# Reading a nanobody interface, mutation by mutation

## The starting pose

The starting design is a 121-residue nanobody set against UDP-4-amino-4,6-dideoxy-N-acetyl-beta-L-altrosamine N-acetyltransferase. All structures and binding changes here are computed, and none is measured at the bench.

Target: MSTHLCDFTTLNESQKEMILTWRNHENVKTFMYNAQIISQEEHLRFIESLKTSHDKRYFLVYHEEEAIGVIDFTHITPQRATIGLYANPTLSRKGLGKELMCAIISYGFETLHVKKLRAELFAFNTKAKALYEAFGFYETIRKTLNKHEIICMELAYENRPL

Starting binder: QVQLQESGGGLVQAGGSLRLSCAASGRTFSILEMGWFRQAPGTEREFVAAIILALGSTYYADSVKGRFTISIDKAKNTVYLQMNSLKPEDTAVYYCAALVRLSRTSVKRYWGQGTQVTVSS

Structure prediction before any mutation:
Amino acid sequence: MSTHLCDFTTLNESQKEMILTWRNHENVKTFMYNAQIISQEEHLRFIESLKTSHDKRYFLVYHEEEAIGVIDFTHITPQRATIGLYANPTLSRKGLGKELMCAIISYGFETLHVKKLRAELFAFNTKAKALYEAFGFYETIRKTLNKHEIICMELAYENRPL
Amino acid sequence: QVQLQESGGGLVQAGGSLRLSCAASGRTFSILEMGWFRQAPGTEREFVAAIILALGSTYYADSVKGRFTISIDKAKNTVYLQMNSLKPEDTAVYYCAALVRLSRTSVKRYWGQGTQVTVSS
């Protein structure tokens, strides 16, 4: 049935701890620009900062009662938003990336009303690149950061999954 | 460029079946998604079913789940819609849509001309 989004600014303490554990998991943090371990203090300070943010929205995503991952939007303007996502690394079932991407696309186009979604990813993140490409993201530019190639991709509203 | 050609529409009695086909043709492209929409007179075009080729995922509108099945023949770049247990409410023009990657940096959506499906009571 349904996926629902729990705004980071409404999380209870157990949820905050769970997300920190996911974020620090090797299968998650190695694909982030900041691959260092995030402290509890940093994590809580970040979540608190979202209460006054006008350009960032972060969500814990549930499929029914199961917490399946995090999606986020940053650099939100009326025209576009930059997206991020990671699956709950303790789950082994297939399709988590697909569920998260569907939630991103729905929220971005139907709630934020942007005309473009942007993503940045390391070129070595071939799984994420394939997922984005399958949903119609196309490459705009490549750049280099600290010996790593970064692929910038976009999904236009007119190309959204219908 | 890519062209979409629908076929298989027609008149059928309630409870009957039809199979729609949509073939994509053109130069140098890959299909990312193919799907079906429908539009009855005086209504907005509505989603029916889609398949995302790279993921093998299928999606259906609630109104057709259990009755309609989408499938693909990748070798022919052809998507099919098997419509069973048809109801008068299924009467509409059915449109094929495809999301197509033309290159690493270019993705576009194409639409077919539509095929009429009429279900009599």

Numbering is sequential along each chain, not by an antibody scheme. The binder's CDR2 lies against the target's helical residues K98, A134 and F135. CDR3 runs from the target's E133 along the strand holding Y138 and E139, and also meets its tail, N159 to L162. In CDR1, the binder's E33 rests against the target's P161, while framework residues F37, F47 and W111 gather around the target's L162. Each variant is compared with the current lead, initially this design.

## CDR1 and CDR3 at the helix, strand and tail

In the L32->F variant, the binder's predicted hold on the target is much weaker. The binder's L32 only grazes the target's E133, A134 and G136, and with phenylalanine no reliable pose emerges. A lightly touching residue may still have little room for a rigid ring.

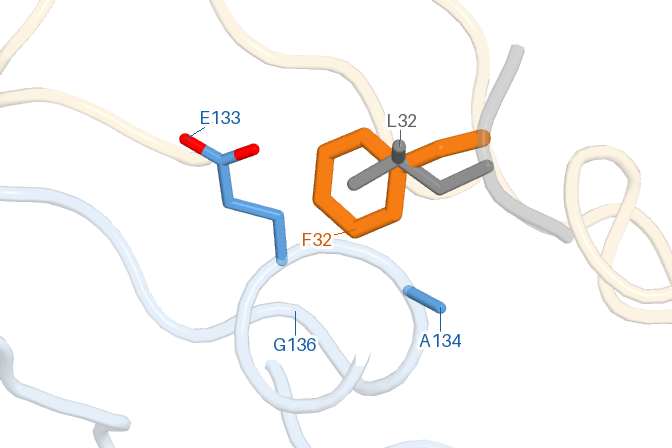
L32->F beside the target's E133, A134 and G136, with the old side chain gray, the new one orange and target residues blue, as in all close-ups. The close-ups each come from a single predicted structure, whose polar contacts are dashed; a bond that most other predictions lack is treated as absent in the text.

Variant L32->K/T105->L shows a large loss in predicted affinity and cannot be placed with confidence. Lysine brings length and charge to binder position 32, while leucine enlarges T105, which sits against the target's E139. Both replacements for L32 reach farther than leucine, consistent with limited room, but T105->L could also be responsible.

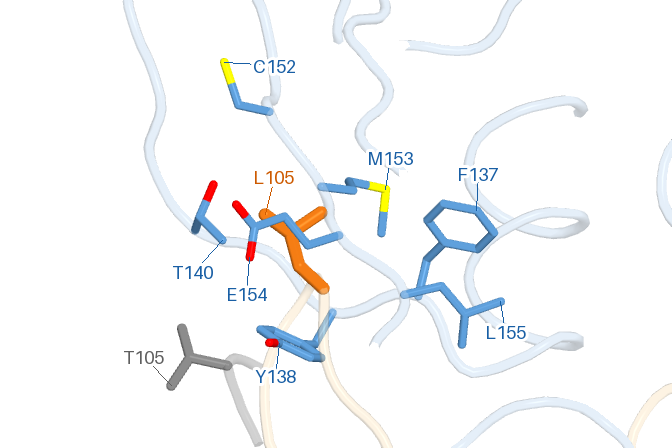
T105->L laid onto the earlier pose, near target residues including F137, Y138 and T140.

For R101->K/R109->T, the computed effect on binding is strongly unfavorable. The binder's R101 hydrogen-bonds to the target backbone at E133 and F137, and its R109 does so at N159 and R160. Lysine keeps the charge without arginine's spread of hydrogen-bond donors, and threonine is far shorter. Either change could explain why the pose becomes uncertain.

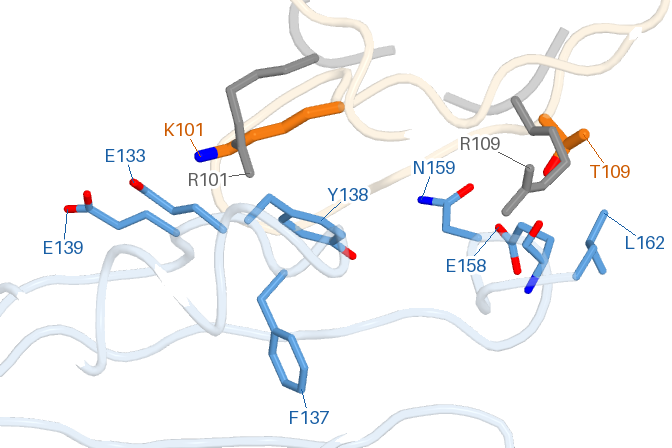
R101->K/R109->T laid onto the earlier pose, near target residues including E133, F137, N159 and L162.

V107->S/R109->W likely makes a far looser binder than the current lead, with no dependable pose. The binder's V107 lies against the target's G136 and Y138, and serine offers less nonpolar surface there. Tryptophan probably cannot reproduce R109's hydrogen bonds to the tail, though the two effects cannot be separated.

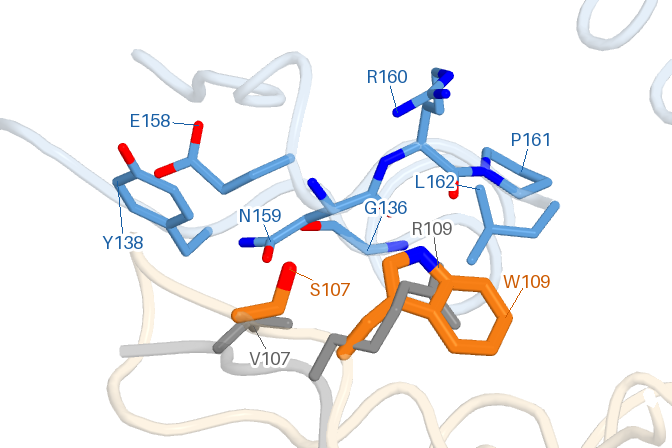
V107->S/R109->W laid onto the earlier pose, near the target's G136, Y138 and E158 to L162.

With R104->W/T105->P, the modelled hold is much weaker and the pose unresolved. The binder's R104 meets the target's E139 through both a salt bridge and a backbone-to-backbone hydrogen bond, although it also sits near the target's like-charged R142. Tryptophan cannot form that salt bridge, and an adjacent proline may distort the backbone pairing.

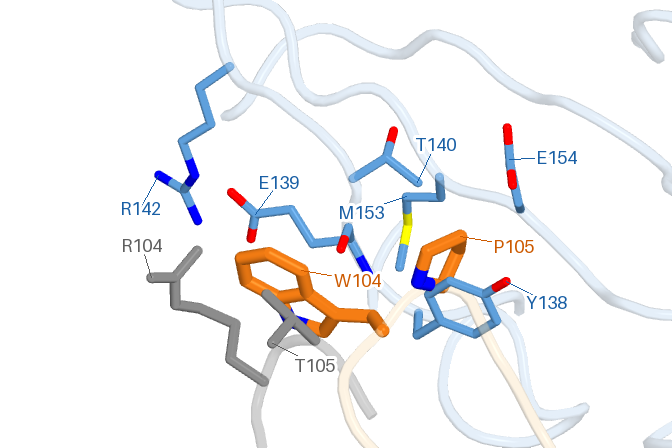
R104->W/T105->P laid onto the earlier pose, near target residues including Y138, E139 and R142.

## The helical patch, the strand edge and the loops behind them

Variant L55->F/V100->L shows a gain in predicted affinity and becomes the current lead. The binder's L55 rests against the target's F135, whereas phenylalanine also reaches K98, L131 and A134. A broad ring suits this largely nonpolar patch, which includes the lysine's hydrocarbon stem. Binder position 100 makes no lasting contact either way, so F55 is the likelier contributor, without being isolated.

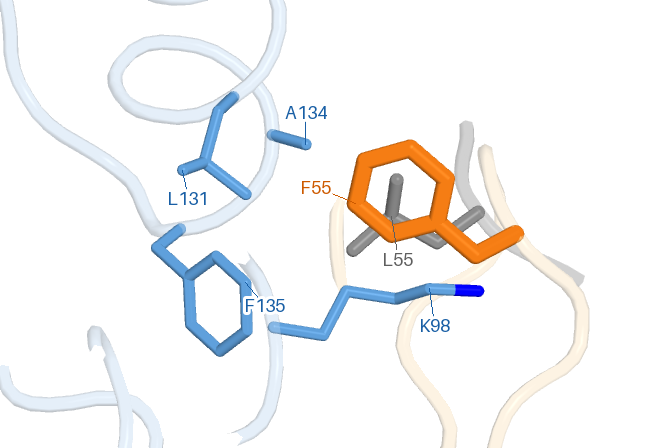
L55->F against the target's K98, L131, A134 and F135.

The computed effect of L99->E/R104->Y is strongly unfavorable, and no convincing pose remains. Glutamate puts a charge where the binder's L99 lies against the target's N159, and tyrosine gives up the salt bridge to the target's E139. Either could be costly.

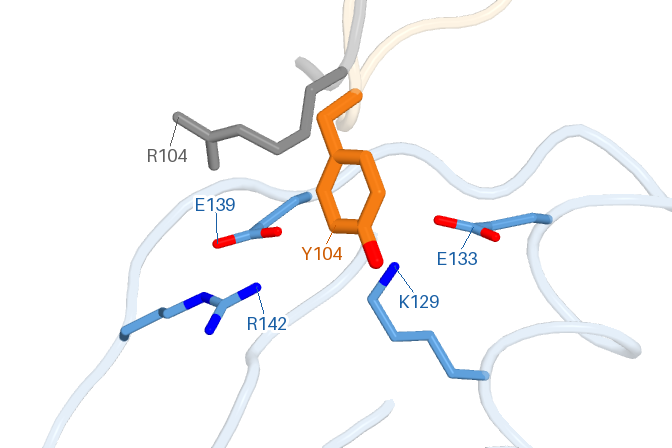
R104->Y laid onto the earlier pose, near the target's K129, E133, E139 and R142.

F29->S likely makes a looser binder than the current lead. Neither residue steadily touches the target, so contacts do not explain this. A phenylalanine here often tucks into the antibody fold, and it may support CDR1.

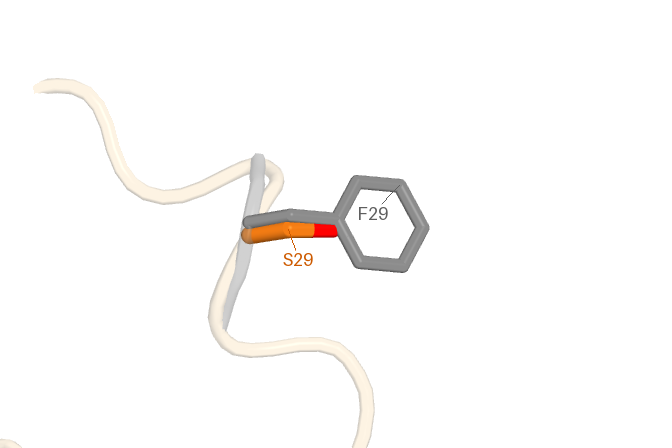
F29->S, with no target residue close enough to draw.

In the L99->I/R104->N variant, the predicted hold is much weaker, without a trustworthy pose. Isoleucine keeps the binder's side chain beside the target's N159 nonpolar but changes its branching. Asparagine is short and neutral, so the salt bridge to the target's E139 is again unavailable.

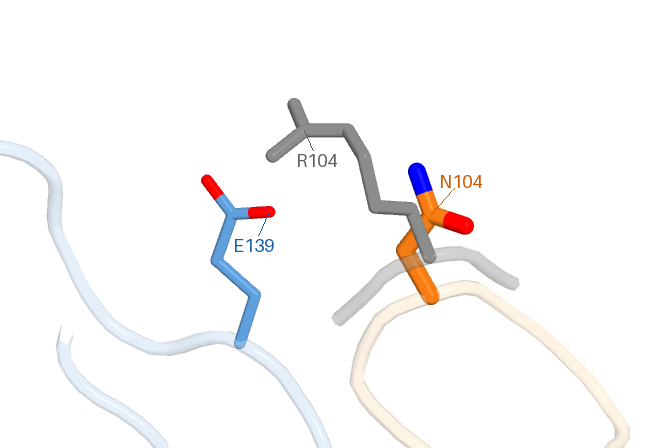
R104->N beside the target's E139.

Variant F55->D/R104->K shows a large loss in predicted affinity and no settled pose. Aspartate replaces the ring on the target's L131, A134 and F135 with a small charged group, probably a poor match despite the target's nearby K98. Lysine preserves the binder's charge at 104, but this pair cannot show whether that would suffice.

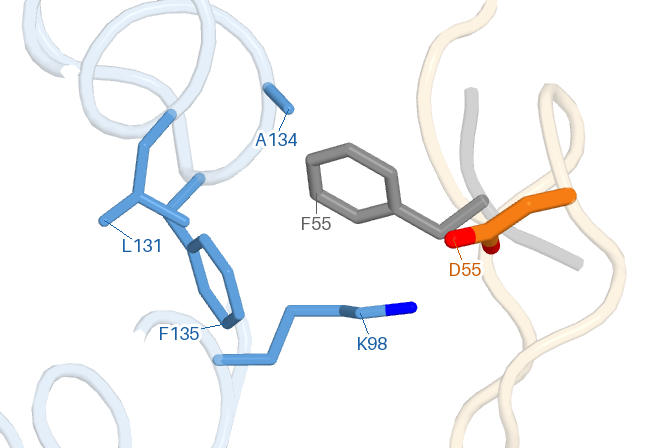
F55->D laid onto the earlier pose, near the target's K98, L131, A134 and F135.

## CDR1 and the rim of the site

For S30->D/M34->L, the computed effect on binding is favorable, and both mutations join the current lead. Neither binder position holds a steady target contact before or after, so the contacts offer no explanation. An indirect effect on CDR1's shape is possible.

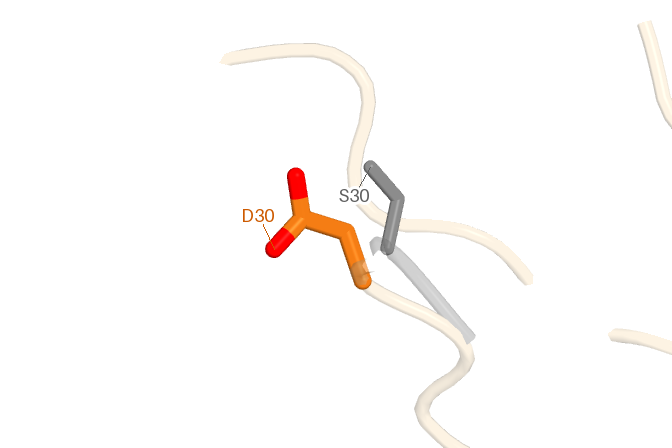
S30->D, with no target residue close enough to draw.

L34->M/F55->L likely makes a looser binder than the current lead. Leucine at binder position 55 still touches the target's K98, A134 and F135 but loses L131, while the binder's S57 gains a hydrogen bond to K98. This fits a preference for the larger ring, although the reversal at binder position 34, still out of contact, may contribute.

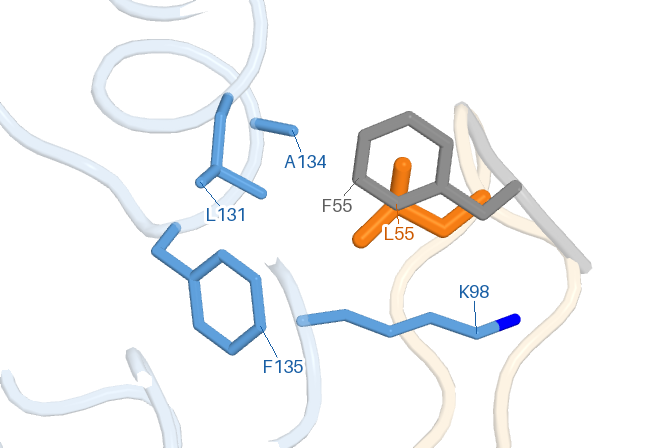
F55->L against the target's K98, L131, A134 and F135.

In the S106->A variant, the predicted hold is essentially unchanged, and the lead keeps its serine. Both binder side chains merely brush the target's Y138, suggesting that the hydroxyl adds little.

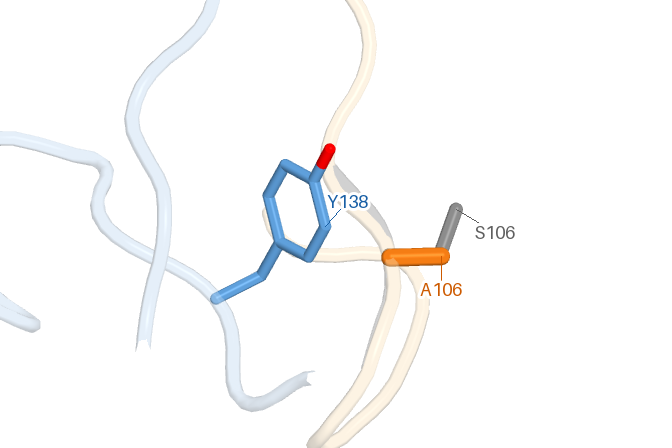
S106->A beside the target's Y138.

Variant R101->S/S106->Q shows a large loss in predicted affinity, and the pose becomes unreliable. Serine is too short to match the reach of the binder's R101 to the target backbone at E133 and F137. That seems the likelier cause, but tolerance of alanine at binder position 106 does not guarantee room for glutamine.

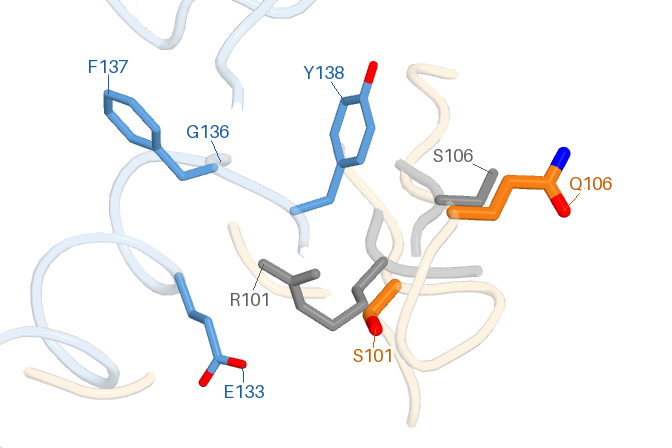
R101->S/S106->Q near the target's E133, G136, F137 and Y138.

F29->S, now in the lead carrying D30 and L34, has an unfavorable computed effect. The binder's position 29 again stays clear of the target. The same result in two backgrounds strengthens the inference of a structural role.

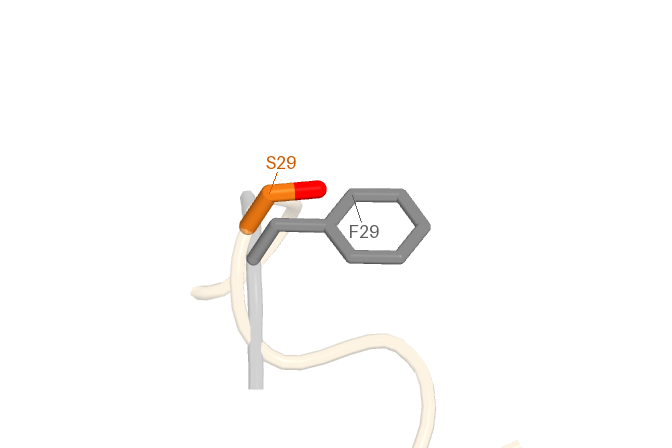
F29->S, with no target residue near enough to be shown.

## Around the target's P161

E33->A likely makes a tighter binder, and it becomes the current lead. The binder's E33 lies against the target's P161, which alanine only skims. The binder's I52 and L99 now close against that proline, and its R109 gains a hydrogen bond to the target backbone at E158. Removing a charged side chain plausibly lets the nonpolar ring settle among better-matched neighbors.

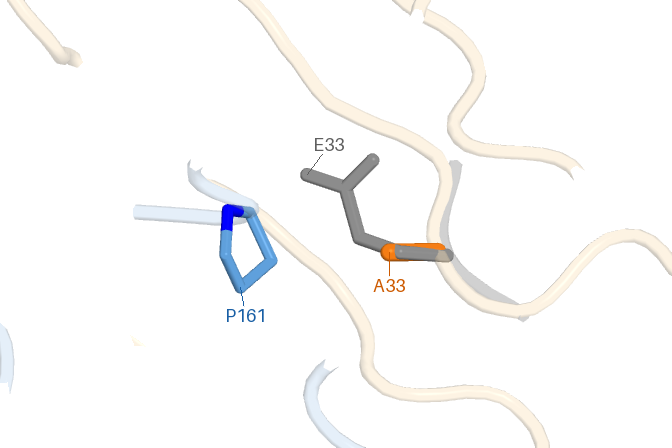
E33->A beside the target's P161.

In the I52->W variant, the modelled hold is much weaker, and no credible pose is found. The binder's I52 fits between the target's A134, F135 and P161. Tryptophan is also hydrophobic, but probably too bulky for that space.

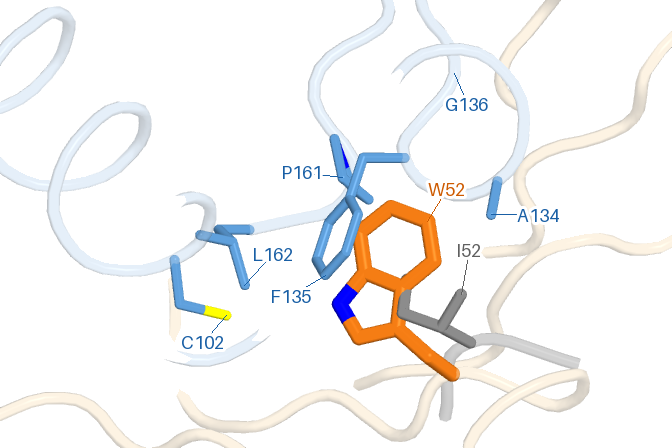
I52->W among the target's C102, A134, F135, G136, P161 and L162.

The best design overall carries S30->D/E33->A/M34->L/L55->F/V100->L. Its modelled interface is confident, and its predicted binding is far better than the starting design's.

Final binder: QVQLQESGGGLVQAGGSLRLSCAASGRTFDILALGWFRQAPGTEREFVAAIILAFGSTYYADSVKGRFTISIDKAKNTVYLQMNSLKPEDTAVYYCAALLRLSRTSVKRYWGQGTQVTVSS

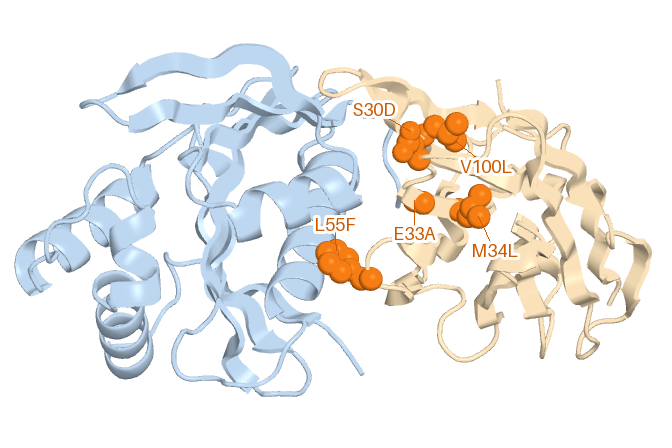
The final complex, with the target pale blue, the binder pale orange and side chains that differ from the start as orange spheres.

## What this target wants

The predictions favor fitted nonpolar side chains over the target's helical patch and tail. On the binder, that means an aromatic ring at 55 for the target's L131, A134 and F135, a moderately sized isoleucine at 52, and a small alanine at 33 that lets I52 and L99 reach the target's P161. In the final model, the binder's F47 and Y59 also cover the target's L162, and its V107 lies against the target's Y138 and N159.

Along CDR3, the predictions favor keeping arginines: R101 for the target backbone at E133 and F137, R104 for the target's E139, and R109 for the backbone of the tail. Every variant replacing one fares much worse, but each also carries another mutation, so their individual importance is inferred.

The predictions argue against large aromatic rings at binder positions 32 and 52, against serine in place of F29 and, less certainly, against acidic residues at 55 or 99. Binder position 106 accepts serine or alanine. D30, L34 and L100 belong to favored variants, but they make no steady target contact and their separate contributions remain unknown.